The binder covers an exposed β-strand near the C-terminus of the universal stress protein YxiE from Alphaproteobacteria, along with the helices and loops on either side. All structures and changes in binding described here are computed, and none has been checked by measurement.

Target sequence: MADQPLYIIGVDGSACSKRAVEFCARHAQQTGAKLLLATIVHWSGFAPLSVEEAMRRPIDKQQEERVARETVLEPLVKLANDLGVEPVETYYSWGHPAHSLAHLAKERKAEMIFVGRRGHSALSDLLLGSVANSLAHISDVPVVLVP

Starting binder: SADENYRRVMRILSRFGKVEEVDVPAEADEEFDEPPRRLRGVGPSGLVLYLPVDEDGRPYLTPSQLRTLEAILQ

Backbone model:
Amino acid sequence: MADQPLYIIGVDGSACSKRAVEFCARHAQQTGAKLLLATIVHWSGFAPLSVEEAMRRPIDKQQEERVARETVLEPLVKLANDLGVEPVETYYSWGHPAHSLAHLAKERKAEMIFVGRRGHSALSDLLLGSVANSLAHISDVPVVLVP
Amino acid sequence: SADENYRRVMRILSRFGKVEEVDVPAEADEEFDEPPRRLRGVGPSGLVLYLPVDEDGRPYLTPSQLRTLEAILQ
């Protein structure tokens, strides 16, 4: 039995991530691929501007994961399901987004990695663009940037 | 064979408007690693593809990866 292809989609809840999921879901219907939606929570210890901001950072990693699953992953799973793709696997990790996605793709023998080419906010655009450049450097599988 | 694979990959890439070899800078400066080179394609509607290449600059894609690439370019 031929293995189903696996597409990994790096997502951050932006409009561009939604377009990437829609793109993959439509093509997965043709190719028979499975989807894995991955969100990587980036540690932004470089970003705190003050002690007050640092003290207000999420204290509980379990709560951070629950929020990411509820606000990013679950809505995108429903989007893919509405487009006829199920089951849809999800992945959450704390770490460097590009390294985590590349490692996951290698570990899971993913066929390709997809990320949105553009985010909808300045912060999302910066992080996503940096992730795409880093992925191009370290990924052993093709990387597709979806506009 | 590797040669047949290469020809198939290049035939698919010819459907992109511009395909070029790029050097992608490493995020970390590591003495023991050289940054790998990639083929970068910009397709219709703004789709961007990066393909890894071997030491000779040749891409290789599995048959399943080729089918996916053909599907997303239609």

The binder's third strand pairs with target Val143 and Leu145. Its first two strands reach target Ala136 and His137, while its second helix lies against target Tyr7, Phe23, His27, Glu111 and Met112. Each mutant is made from the incumbent, the best design so far.

## Mutant 1: Q65F

Binder Gln65, in the second helix, rests on target Glu111 and hydrogen-bonds to its backbone. In the Q65F variant, the predicted interaction is weakened. Phe65 keeps a backbone bond to Glu111 and contacts target Met112 and Pro142, but binder Thr68 loses its bond to Glu111. The ring may disturb this polar cluster.

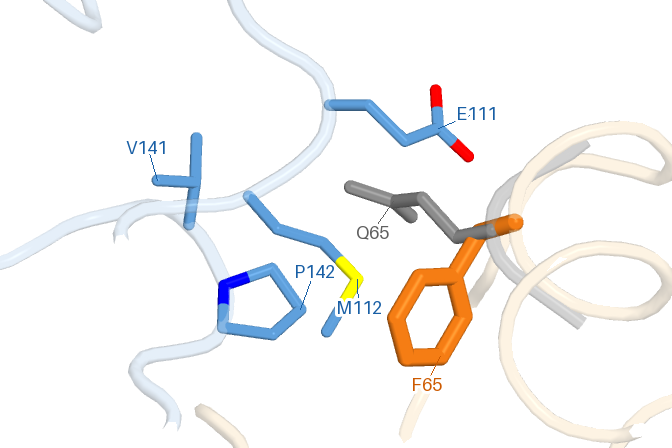
Q65F beside target Glu111, Met112 and Pro142, with the old side chain gray, the new one orange and target residues blue. Dashes in these pictures mark polar contacts in a single prediction; the discussion ignores those that don't recur across predictions.

## Mutant 2: A26P

Binder Ala26 sits in a loop against target His137. A26P leaves the modelled binder about as sticky as before and is not kept. Proline touches the same histidine, and new contacts from binder Pro25 and Phe32 bring no evident benefit.

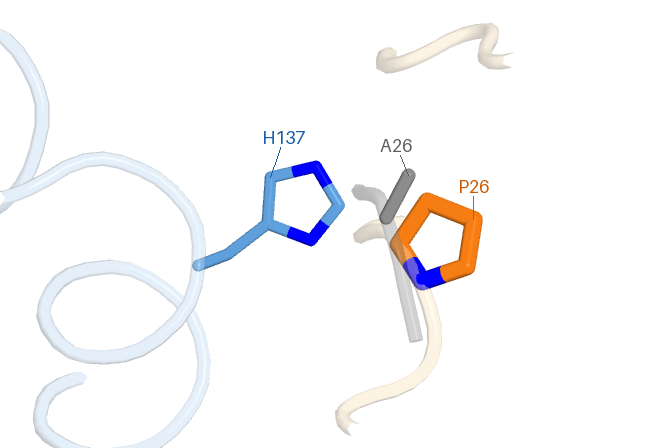
A26P beside target His137.

## Mutant 3: Q65R

This replacement puts arginine in place of binder Gln65, against target Glu111. If Q65R goes ahead, the incumbent is expected to be roughly matched, so glutamine stays. Arg65 bonds to the backbone of target Ala110 and Glu111. Unlike phenylalanine, it has side-chain hydrogen-bond donors, which may explain why it is tolerated.

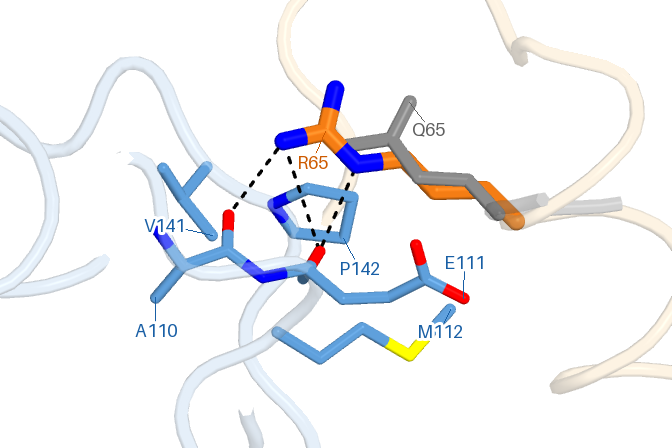
Q65R with target Ala110, Glu111, Met112 and Pro142.

## Mutant 4: P36L+L49K+L61A+T68N

Binder Pro36 touches target His137, Leu49 grazes the target strand, Leu61 meets target Pro142, and Thr68 bonds to target Tyr7 and Glu111. The prediction is a large regression, with no reliable bound arrangement. A lysine beside the hydrophobic strand could be costly, but no replacement can be singled out.

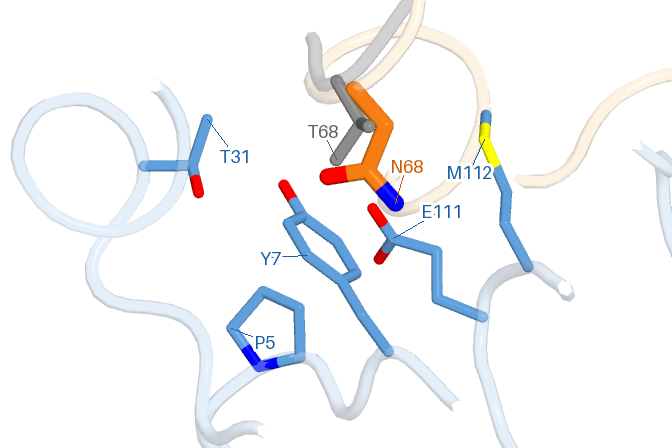
T68N, laid onto the earlier design's pose, near target Tyr7, Glu111 and Met112.

## Mutant 5: Y50K

Binder Tyr50, in the third strand, lies on target Ala136 and pairs with the backbone of target Val143. In the Y50K variant, the computed interaction is weakened. Lysine keeps both contacts, but binder Val24 and Ala26 lose theirs with target Ala136 and His137. A flexible, charged chain probably fills this site less well than a ring.

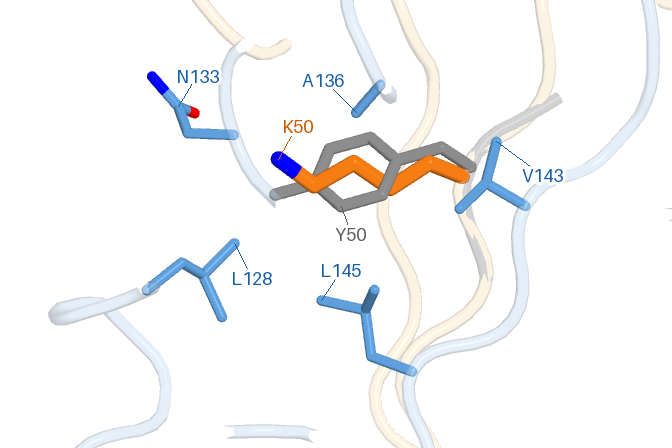
Y50K with target Ala136, Val143 and Leu145.

## Mutant 6: L47Y

Binder Leu47, on the same strand, nestles against target Phe23, Val144 and Val146. L47Y makes the binder less sticky in the prediction. Tyrosine reaches target Pro147 but loses Val144, as does binder Ile72, suggesting that the ring is too bulky for this patch.

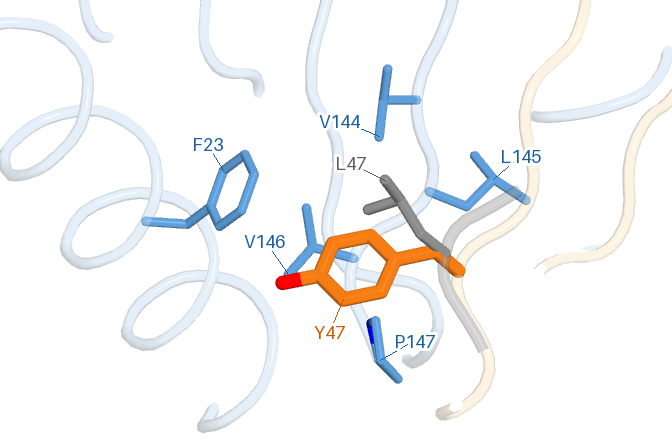
L47Y among target Phe23, Val144, Val146 and Pro147.

## Mutant 7: V24K

Binder Val24, in the first strand, touches target Ala136 and His137 and makes a backbone bond to the latter. With V24K, the incumbent is predicted to be about matched, and it stays. Lysine makes no persistent contact, so the valine's contacts appear dispensable.

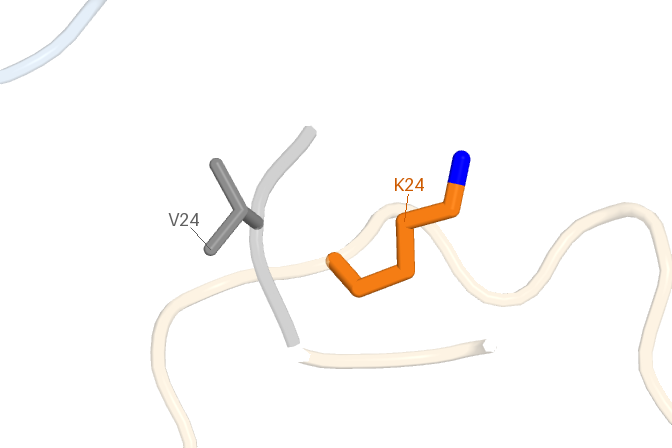
V24K, with the old binder laid onto the new pose and no target residue close enough to draw.

## Mutant 8: R38L

Binder Arg38, in the second strand, hydrogen-bonds to the backbone of target Ala136, His137 and Ser139. R38L brings essentially no predicted change and is not adopted. Leucine leans on Ala136 and His137, perhaps making up for the lost bonds with nonpolar contact.

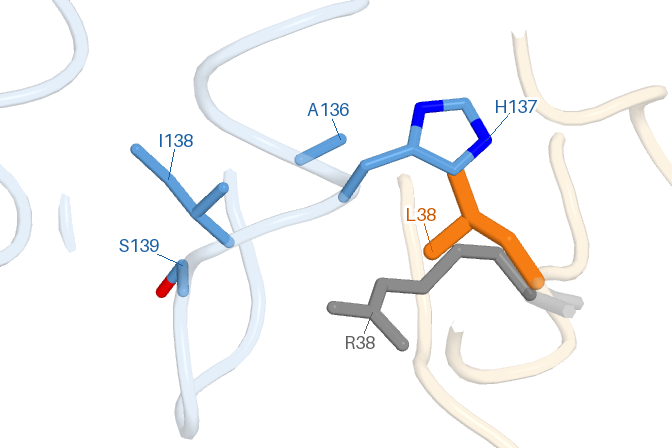
R38L beside target Ala136, His137 and Ser139.

## Mutant 9: L49V

Binder Leu49, midway along the third strand, only brushes target Pro142, Val143 and Val144. In the L49V variant, the predicted interaction is strengthened, and this becomes the incumbent. Valine settles against Val144. Its compact, β-branched side chain favors strand geometry and probably fits more snugly.

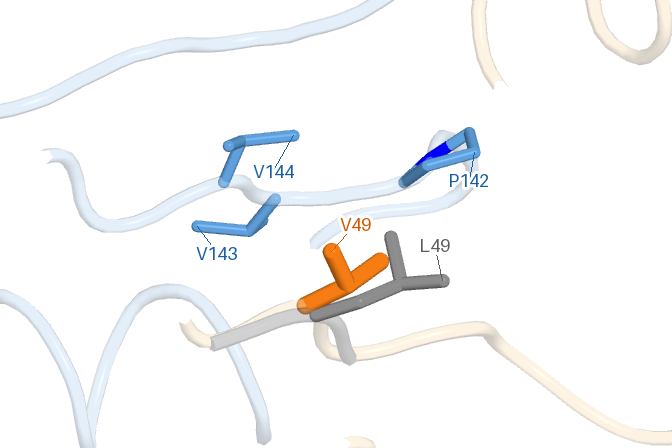
L49V facing target Pro142, Val143 and Val144.

## Mutant 10: V48Y+Y50I+Q65F+Q74Y

Binder Val48 contacts target Arg117 and pairs with target Leu145, while Tyr50 covers target Ala136 and Leu145. Binder Gln65 bonds to target Glu111, and Gln74 skims target Gln30. The set renders the modelled binder far less sticky, with no trustworthy placement on the target. Q65F was unfavorable alone, and changing two paired strand residues may add to the damage.

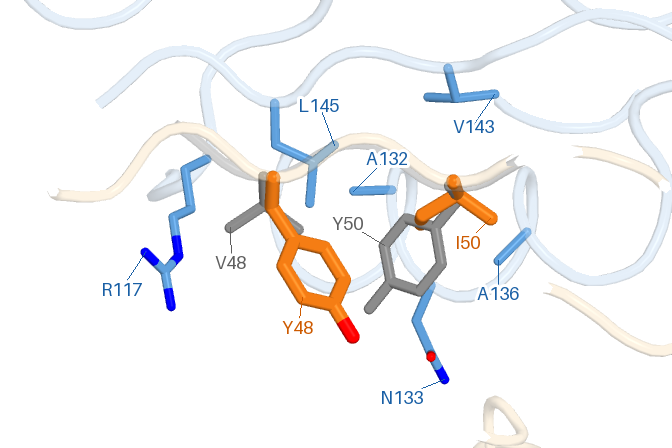
V48Y and Y50I with target Arg117, Ala136, Val143 and Leu145.

## Mutant 11: E21L+A26P+A28G+G41A

Binder Ala26 now scarcely reaches target His137. Glu21 and Gly41, in the binder's strands, and Ala28, in a loop, have no lasting target contact. With this set, the incumbent is predicted to be outperformed, and all four replacements carry forward. Only Pro26 engages the target, at His137, yet A26P alone was neutral earlier. The contacts do not explain the gain, which might come from the binder's own conformation.

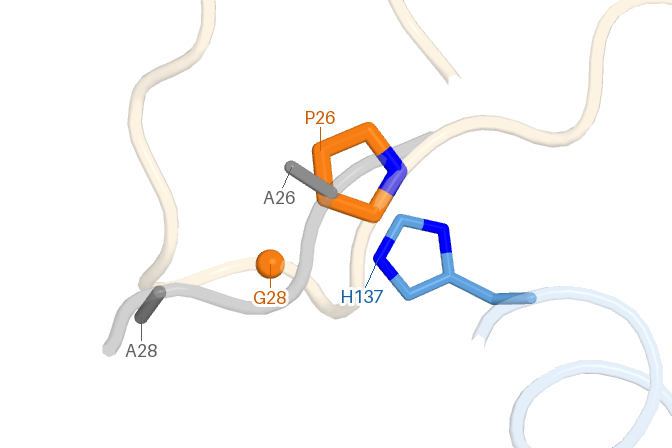
A26P and A28G near target His137.

## Mutant 12: V24T+L47Q+V48P+Q65L

Binder Val24 touches target Ala136 and His137, Leu47 fills the patch by target Phe23, Val48 pairs with target Leu145, and Gln65 bonds to target Glu111. The computed result is a large regression. Gln47 loses target Val146 and Pro147. Pro48 still pairs with Leu145, though proline has no backbone NH to donate. Binder Gly46 loses its bond to target Arg117, and binder Arg40 approaches that like charge. Any of these changes could contribute.

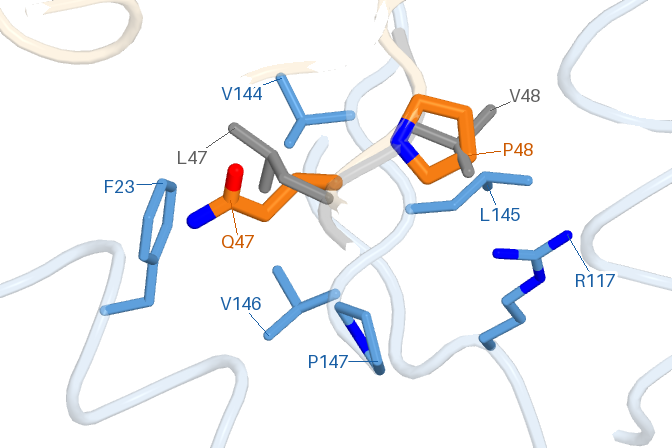
L47Q and V48P with target Phe23, Arg117, Leu145 and Val146.

## Mutant 13: S45G

Binder Ser45, in the loop before the third strand, lightly touches target Pro147. In the S45G variant, the predicted interaction is preserved, and serine stays. Glycine is just as peripheral, so the side chain seems to matter little.

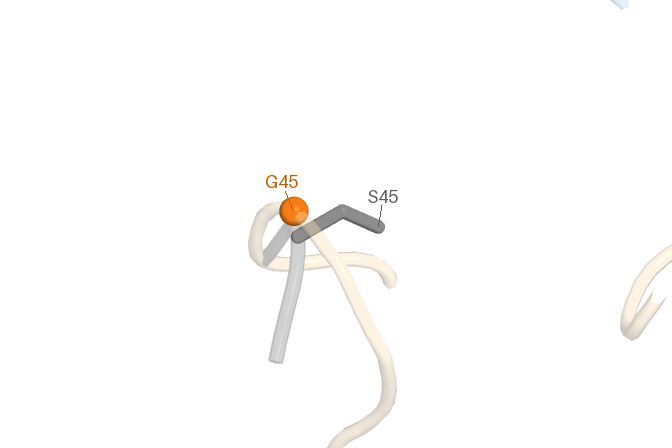
S45G, with no target residue near enough to draw.

## Mutant 14: E27G

Binder Glu27, in a loop, hydrogen-bonds to target His96 and Ser134. E27G makes the modelled binder about equally sticky and is set aside. Glycine bonds to Ser134 through its backbone. The glutamate's bonds may offer little advantage over bonds to water.

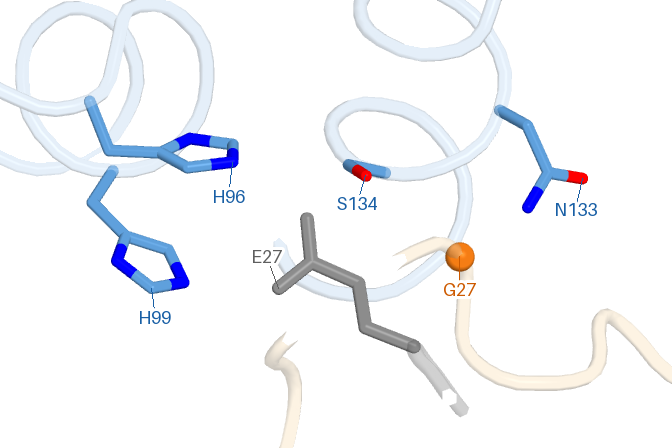
E27G with target His96, Asn133 and Ser134.

## Mutant 15: P36V

Binder Pro36, in the second strand, rests on target His137. With P36V, the incumbent is expected to be outperformed, and valine is kept. It holds the same contact, while binder Glu34 takes over from Val24 in making a backbone bond to His137. Binder Glu27 switches its bond from target Ser134 to Asn133. A small, β-branched residue may support the strand better than proline.

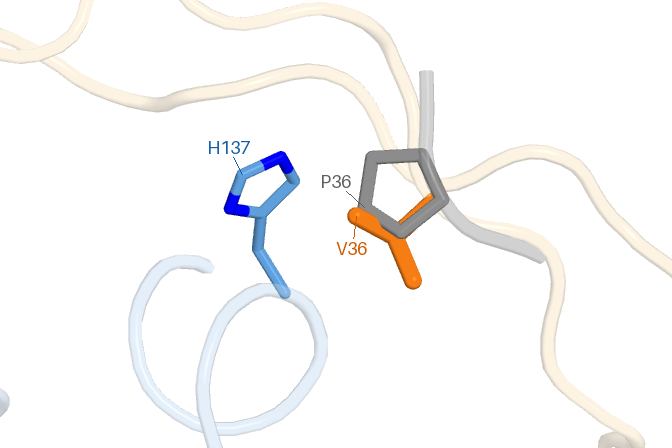
P36V against target His137.

## Mutant 16: E27P+E34Q+P35M+V36Y

Binder Glu27 contacts target Ser130, Asn133 and Ser134. Around target His137, binder Glu34 makes a backbone bond, Pro35 a glancing contact and Val36 a close one. The prediction is a regression from the incumbent. Pro27 retains only Ser134, Gln34 loses the bond, and Met35 has no stable contact, although Tyr36 still meets His137. The loop may be reshaped, but the individual effects cannot be separated.

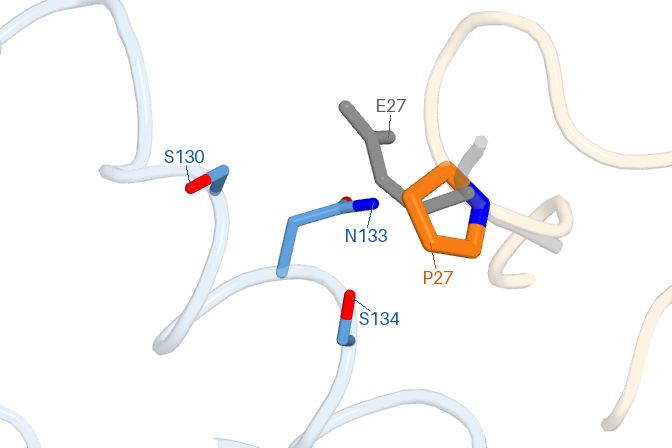
E27P beside target Ser130, Asn133 and Ser134.

## Mutant 17: Y50R

Binder Tyr50 covers target Ala136 and Leu145 and pairs with target Val143. In the Y50R variant, the predicted interaction is weakened. Arginine keeps the pairing and Ala136 but loses Leu145. As with lysine, a charged chain appears poorly suited to this nonpolar surface.

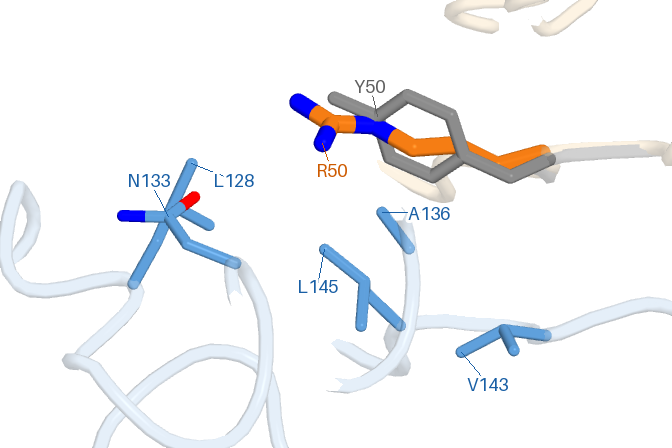
Y50R with target Ala136, Val143 and Leu145.

## The resulting design

The best design is mutant 15, carrying E21L+A26P+A28G+P36V+G41A+L49V. It is predicted to bind far better than the starting binder, with a confidently modelled interface.

Final binder: SADENYRRVMRILSRFGKVELVDVPPEGDEEFDEPVRRLRAVGPSGLVVYLPVDEDGRPYLTPSQLRTLEAILQ

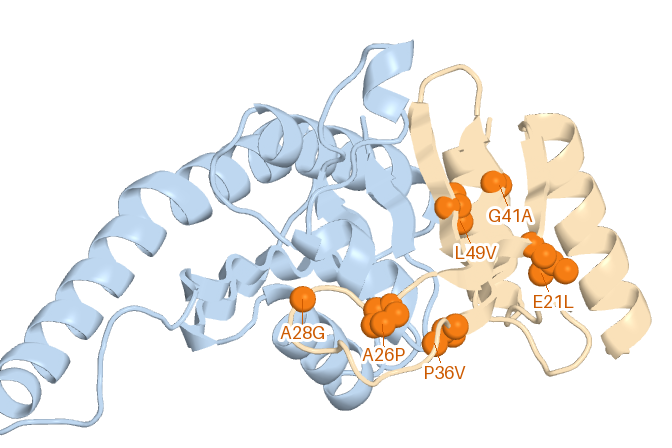
The final complex, with the target pale blue, the binder pale orange and side chains that differ from the start as orange spheres.

## What the target wants

The predictions favor an intact binder strand paired with target Val143 and Leu145 and lined with nonpolar side chains. On the binder, that means leucine rather than tyrosine at 47, compact valine at 49, and tyrosine rather than lysine or arginine at 50. Val48 is prudently kept, although it was replaced only in combinations.

Beside target Glu111, the predictions favor a hydrogen-bond donor, glutamine or arginine, over phenylalanine at binder position 65. Binder Ser64 and Thr68 complete that polar cluster, and Ile72 covers target Phe23 and Val144.

Against target His137, valine is favored over proline at binder position 36. Binder positions 24, 27, 38 and 45 each tolerate the single replacement tried. The main thing to avoid is changing the paired strand and second helix together, since every such combination tried is predicted to bind far worse.